Side-chain replacements in a minibinder against a Serratia tail fiber assembly protein

The surface this binder covers on its target, a tail fiber assembly protein from Serratia, takes in a strand near the start of the chain, the neighbouring helices and loops, and one face of a helix farther along. The binder has 63 residues and meets this surface with two helices and a small sheet. Every structure and every effect on binding described here is computed rather than measured.

The target sequence: MIYFSATTKGFYLTGVIGKEQYEVNGNWPADATEISAADYEKYLPPPPEGMELGSTKQGKPTWVPISEPDKDTAKFLATIKKQQLMADAEETIAILARAVKLGIATDAEAEQLEAWERYSVLLSRIDVNPTQKINWPEVPVKL

The starting binder: SARRIMRAVAEEIRKARQVFKIGDFYYFRLPDGRIYKMAESNLLNLSFEFGLRFDVTEVEKSR

Co-folded model of the target and the binder:
Amino acid sequence: MIYFSATTKGFYLTGVIGKEQYEVNGNWPADATEISAADYEKYLPPPPEGMELGSTKQGKPTWVPISEPDKDTAKFLATIKKQQLMADAEETIAILARAVKLGIATDAEAEQLEAWERYSVLLSRIDVNPTQKINWPEVPVKL
Amino acid sequence: SARRIMRAVAEEIRKARQVFKIGDFYYFRLPDGRIYKMAESNLLNLSFEFGLRFDVTEVEKSR
Repeated sequence: MIYFSATTKGFYLTGVIGKEQYEVNGNWPADATEISAADYEKYLPPPPEGMELGSTKQGKPTWVPISEPDKDTAKFLATIKKQQLMADAEETIAILARAVKLGIATDAEAEQLEAWERYSVLLSRIDVNPTQKINWPEVPVKL
Repeated sequence: SARRIMRAVAEEIRKARQVFKIGDFYYFRLPDGRIYKMAESNLLNLSFEFGLRFDVTEVEKSR
């Protein structure tokens, strides 16, 4: 049996985990509503672009327009994105800088190095303040 | 089938570089940069079925 809760936006599978196990690791929601395997298959995977998992008035799963995250969530996700982009840039810069230093860089690689260094500087200046729209610098074109 | 889809999702999140718990949801940062968000019960089902384990960073919400 497969259930969905509009409150938790979670799926509950009694064929995989008994209700007792849900109570140990989480709660069995009072609004749990049985759903089809087809609905589970459709709504378990990542949502379409611009959508998130929501519920109908009947407590069934459906795609709804993505909502704004709260300030703390938005700040944390932006922080993680900045850290990831910084790390990717540093890795690329290290390789290109080594090629230039050794005198084996192509003209394209030397131009890329300047673009990635500029990107890295702009990226380092990003303020992840949740009250402002973040203007992410454009990622340089890769070879 | 439902199990085929469950396995596909489990294989995707198994590759996660980082896992965060923010409020009542888990967020998986995948190698390609995507963030995969799911409710706790969804993770519990997948973890039980496919033996998943994660080091979860719990993110405190402020007021």

Each design makes one or two replacements in the binder. It is built on the best design so far, initially the starting binder, and compared with it.

Is glutamate in place of Gln18, with tryptophan in place of Ala39, beneficial, detrimental or neutral? Severely detrimental in the prediction, and neither is kept. Gln18, on the first strand, grazes the target's Ile80, while Ala39 sits in a loop beside target residues Thr8, Lys9 and Gly10. No reliable complex emerges afterward. Tryptophan may be too large for that spot, but the two effects cannot be separated.

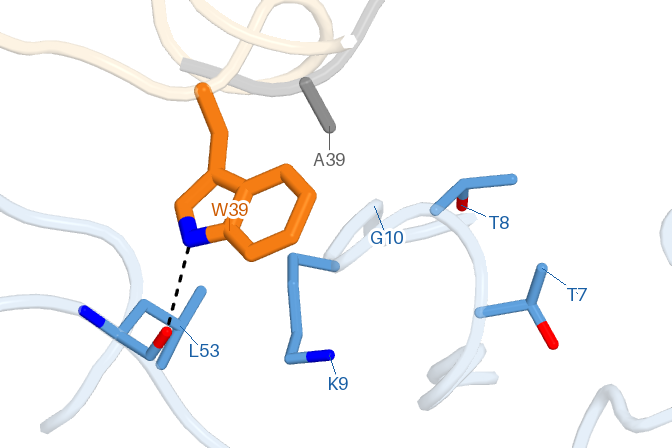
Tryptophan in place of Ala39, with the old side chain gray, the new one orange, and target residues including Thr8, Lys9 and Gly10 blue. Here and below, any dashes link polar atoms that lie close in one sampled model; the text counts only contacts that most of the models share.

How does glutamate in place of Ser62 rate? Most likely neutral for predicted binding, so serine stays. From the binder's tail, Ser62 hydrogen-bonds to the target's Asp72 through both backbone and side chain. Glutamate, which shares the aspartate's negative charge, hardly meets it, suggesting that those bonds contribute little.

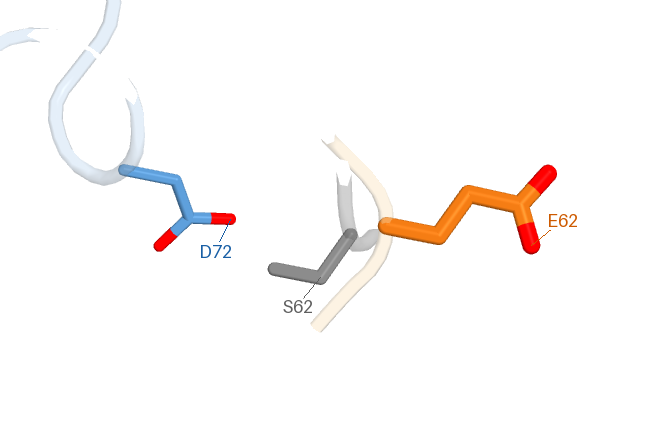
Glutamate in place of Ser62, beside the target's Asp72.

Is glutamate in place of Phe20, with tyrosine in place of Asn42, bad news? Yes, predicted binding suffers greatly, and both are dropped. Phe20, on the first strand, rests against the target's Phe76 and Ile80; Asn42, on the second helix, hydrogen-bonds to the backbone of the target's Phe11. The altered binder cannot be placed with confidence. A charge in an oily patch, a bulky ring at a close polar contact, or both could be responsible.

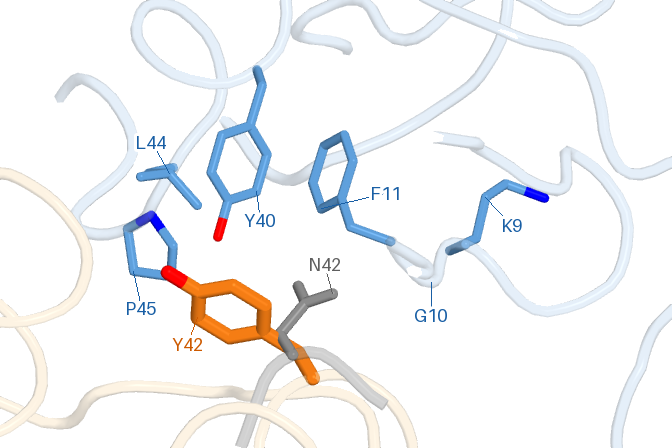
Tyrosine in place of Asn42, near the target's Phe11, Tyr40 and Leu44.

Should tyrosine in place of Ala39, with leucine in place of Lys61, be a worry? Yes, binding is predicted to worsen sharply, and neither is retained. No dependable bound arrangement remains. Leucine cannot make the salt bridge that joins Lys61, in the tail, to the target's Asp70. This is also a second collapse with a large ring at binder position 39, which suggests crowding without proving it.

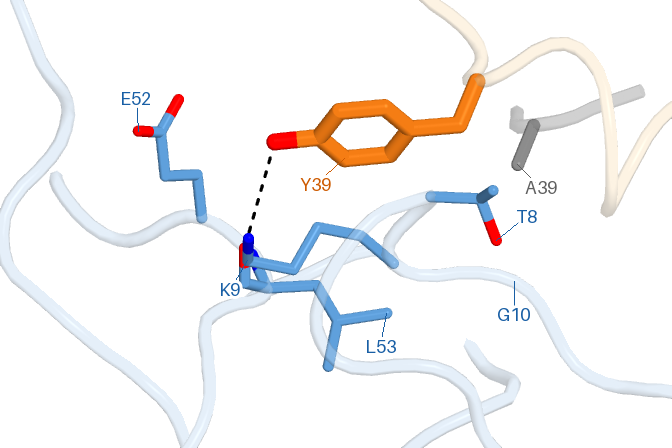
Tyrosine in place of Ala39, near the target's Thr8, Lys9 and Gly10.

Which word suits arginine in place of Ser62: beneficial, detrimental or neutral? Neutral, as computed, and it is not adopted. Arginine gives up serine's hydrogen bonds and only brushes the target's Asp72. With either charge tolerated, this tail position seems to matter little.

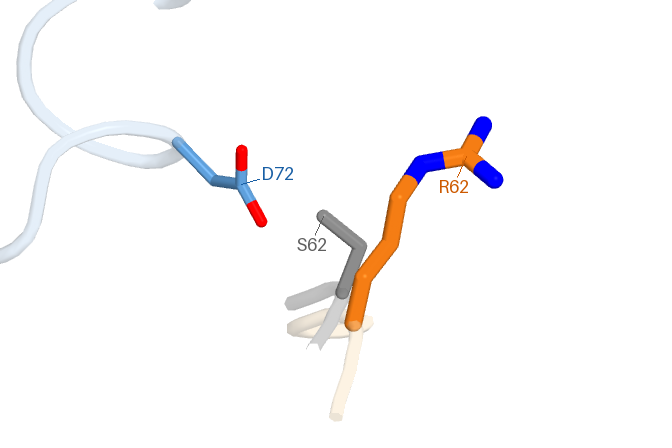
Arginine in place of Ser62, beside the target's Asp72.

What is the verdict on leucine in place of both Met6 and Asn42? Harmful, the prediction says, so both originals stay. Met6, on the first helix, reaches the target's Leu13, Tyr40 and Leu44; the shorter leucine keeps only Leu44. Binder Leu42 leans on the target's Pro45, but its side chain cannot hydrogen-bond to Phe11. Binder Val9 and Tyr36 also lose hold of the target's Leu44. Either replacement could account for the decline.

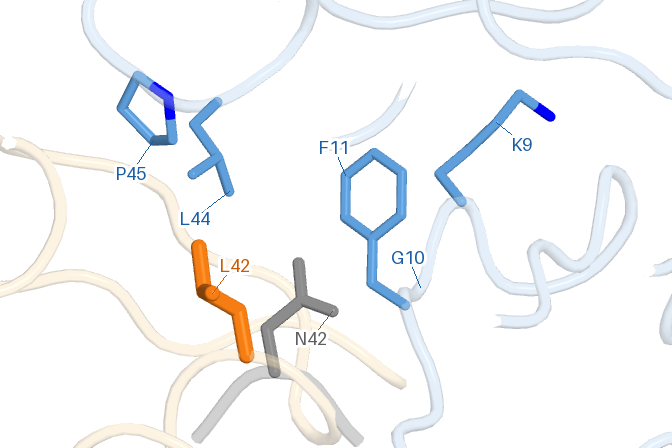
Leucine in place of Asn42, near the target's Phe11, Leu44 and Pro45.

Does lysine in place of Glu40 spell trouble? No, modelled binding is about the same, and glutamate remains. Glu40, on the second helix, scarcely reaches the target's Asn25, whereas lysine hydrogen-bonds to its backbone. Such a bond from a flexible side chain may do little more than replace one with water.

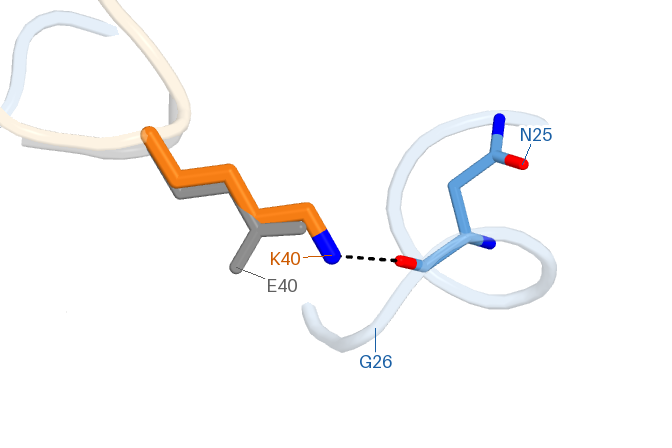
Lysine in place of Glu40, beside the target's Asn25 and Gly26.

Is there reason to fear phenylalanine in place of Ser41? Yes, binding is expected to be far weaker, and serine stays. Ser41, on the second helix, hydrogen-bonds to the backbone of the target's Phe11 and touches its Tyr12. Phenylalanine lies against the target's Tyr12 and Asn27 but forfeits the bond, and binder Phe25 leaves the target's Lys9. New contacts elsewhere do not compensate, so the site appears to need a small polar side chain.

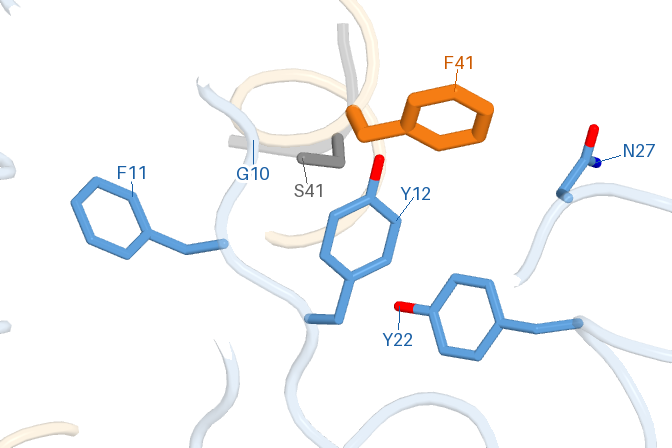
Phenylalanine in place of Ser41, near the target's Phe11, Tyr12 and Asn27.

Does histidine in place of Ser1, with leucine in place of Val9, help, hurt or do neither? Neither, by prediction, and the pair is set aside. Both versions of the first residue merely skim the target's Glu41. On the first helix, leucine keeps valine's contact with the target's Leu44 and adds Pro46, but binder Met6, Tyr36 and Asn42 give up contacts, perhaps cancelling the gain.

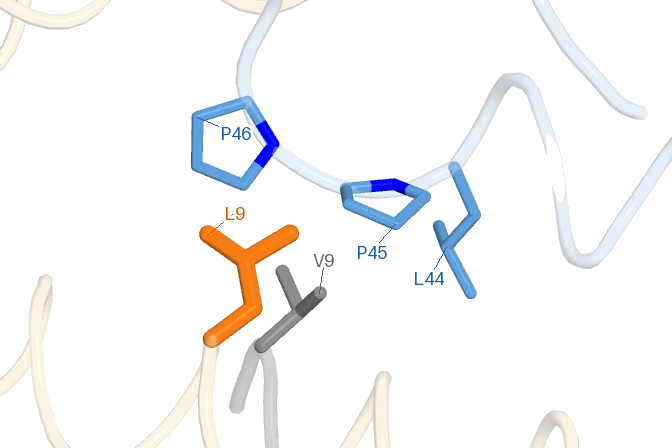
Leucine in place of Val9, beside the target's Leu44, Pro45 and Pro46.

How does glutamine in place of Arg29 fare alongside arginine in place of Ser62? Neutral for computed binding, most likely, so neither is kept. On the second strand, glutamine preserves Arg29's packing and hydrogen bonding with the target's Gln84 and adds both with Ile80. Binder Arg62 rests on the target's Asp72 without serine's bonds. Extra contacts evidently need not improve a design.

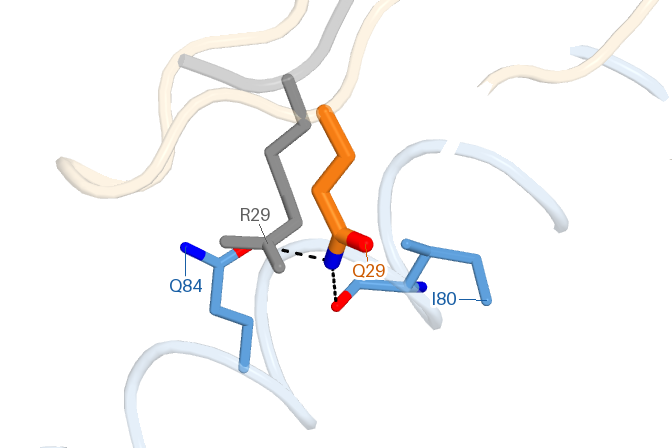
Glutamine in place of Arg29, beside the target's Ile80 and Gln84.

Is valine in place of Ile5 bad news? No, good news: predicted binding rises, and this becomes the best design so far. From the first helix, both side chains sit against the target's Glu41 and Pro45, so the contacts do not explain the gain. Valine, one carbon smaller, may simply fit more comfortably.

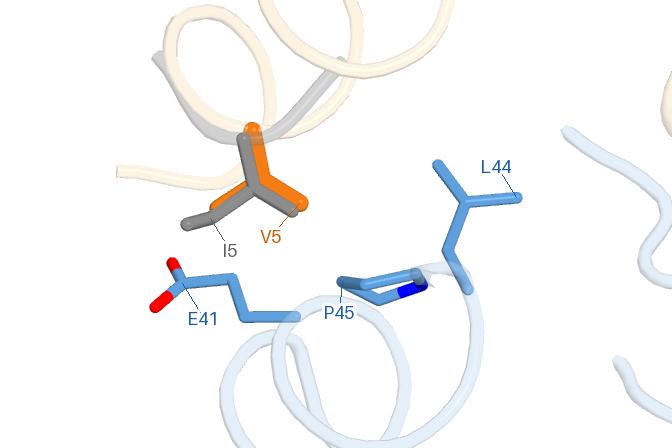
Valine in place of Ile5, near the target's Glu41, Leu44 and Pro45.

Should asparagine in place of Val9 cause concern? Yes, binding is predicted to worsen, and valine stays. Val9 nestles against the target's Leu44 and Pro45, while asparagine only grazes Pro45 and Pro46. Binder Val5 also shifts from the target's Glu41 and Pro45 to Leu44. Since leucine is tolerated at position 9, nonpolar character is probably what counts.

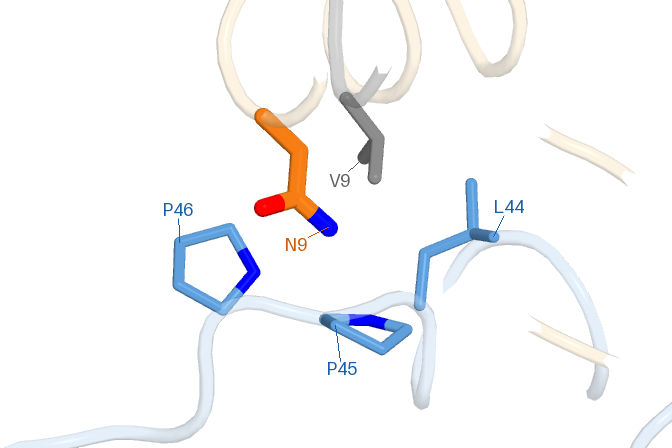
Asparagine in place of Val9, beside the target's Leu44, Pro45 and Pro46.

Is arginine in place of both Gln18 and Lys37 beneficial, detrimental or neutral? Neutral in the prediction, and neither goes forward. Binder position 18 still makes only glancing contact with the target's Ile80. On the third strand, Lys37 hardly reaches the target's Glu52, whereas arginine forms a salt bridge with it and hydrogen-bonds to the backbone of neighbouring Leu53. The cost of stripping water from these groups may offset the new bonds.

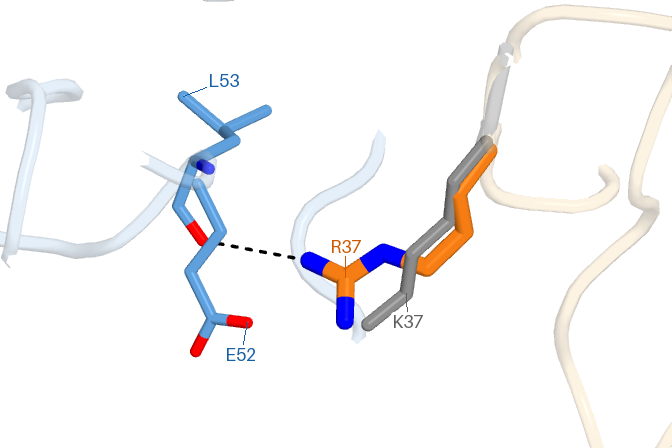
Arginine in place of Lys37, beside the target's Glu52 and Leu53.

How does valine in place of Ala2, with isoleucine in place of Tyr36, rate? Beneficial, as modelled, and both enter the best design so far. On the first helix, valine keeps alanine's contact with the target's Tyr40 and its backbone hydrogen bond to Glu41, and adds packing against Ala37 and Glu41. On the third strand, isoleucine retains the target's Pro46 but loses Pro45 and tyrosine's bond to the Leu44 backbone. Fuller packing by Val2 is a plausible cause, though neither replacement is tested alone.

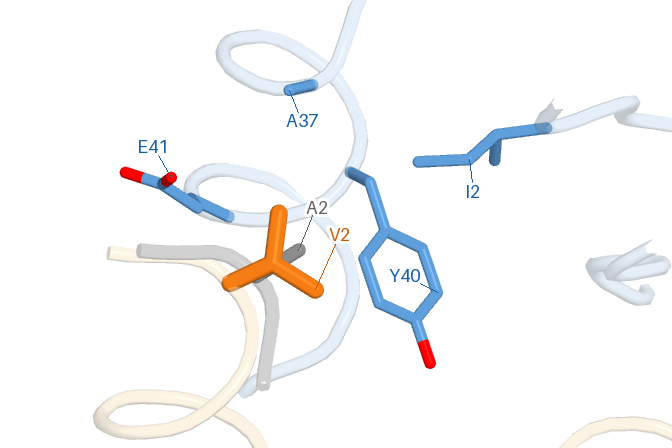
Valine in place of Ala2, near the target's Ala37, Tyr40 and Glu41.

Is leucine in place of Arg29 bad for binding? No, binding is computed to improve, giving a new best design so far. Arginine engages the target's Gln84, whereas leucine lies across Ile80, Lys81 and Gln84. The gain comes despite losing arginine's hydrogen bond and the salt bridge from binder Lys61 to the target's Asp70, suggesting that this helix face prefers a nonpolar partner.

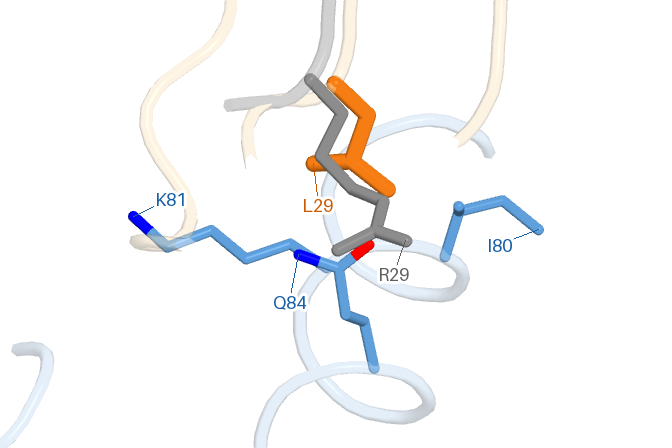
Leucine in place of Arg29, beside the target's Ile80, Lys81 and Gln84.

Might valine in place of Leu29 wreck binding? No, it seems to leave predicted binding alone, and leucine is retained. The shorter valine keeps the target's Ile80 but no longer reaches Lys81 or Gln84. Given that glutamine also touches Ile80 without evident benefit, a nonpolar side chain against that residue may be the essential feature.

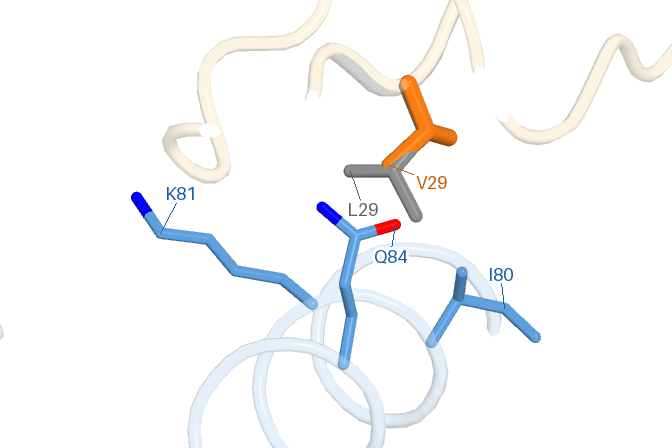
Valine in place of Leu29, near the target's Ile80, Lys81 and Gln84.

Does lysine in place of Val5 count as beneficial, detrimental or neutral? Detrimental, by computation, so valine remains. Lysine touches the target's Glu41 without forming a salt bridge and trades Pro45 for Leu44. Meanwhile binder Val2 loses the target's Glu41, and binder Val9 loses Leu44. The long, charged side chain probably disturbs how the first helix sits.

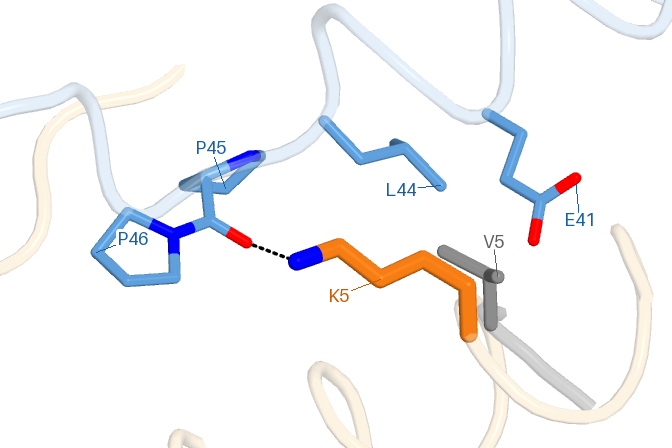
Lysine in place of Val5, near the target's Glu41, Leu44 and Pro45.

What is the verdict on phenylalanine in place of Gln18? Harmful to predicted binding, most likely, and glutamine stays. Gln18 brushes the target's Ile80, while phenylalanine finds no lasting contact. The damage may be indirect: along the same strand, binder Arg17 loses its salt bridge to the target's Asp88, Phe20 slides from the target's Ile80 to Leu77, and Ile22 leaves the target's Thr73.

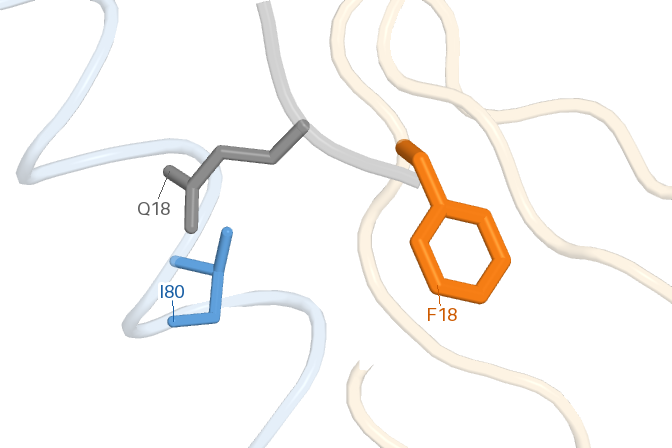
Phenylalanine in place of Gln18, near the target's Ile80.

The best design overall carries valine in place of Ala2 and Ile5, leucine in place of Arg29, and isoleucine in place of Tyr36. It is predicted to bind far better than the starting binder, and its interface is modelled with confidence.

Its sequence: SVRRVMRAVAEEIRKARQVFKIGDFYYFLLPDGRIIKMAESNLLNLSFEFGLRFDVTEVEKSR

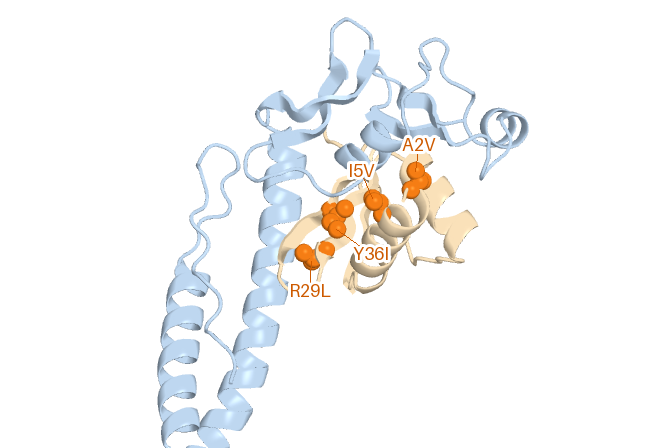
The whole final complex, with the target pale blue, the binder pale orange, and side chains that differ from the start as orange spheres.

What, then, does this target want from a binder? The predictions favor two nonpolar patches and a polar anchor. One patch covers the target from Ala37 to Pro46, using compact valines at binder positions 2, 5 and 9, the longer Met6, and Ile36, although Val2 and Ile36 are supported only as a pair. In the other, binder Phe20, Ile22 and a leucine or valine at position 29 cover the target helix bearing Phe76, Leu77 and Ile80. The anchor consists of the binder's small polar Ser41, Asn42 and Asn45, all hydrogen-bonded to the backbone of the target's Phe11.

The predictions disfavor phenylalanine at binder positions 18 and 41, lysine at 5 and asparagine at 9. Large rings at 39, a charge at 20, and the loss of Met6 or Asn42 also look risky, on the evidence of paired replacements only. Adding or removing polar contacts at the rim changes predicted binding little, and the gains come with well-fitted nonpolar side chains while the anchor stays intact.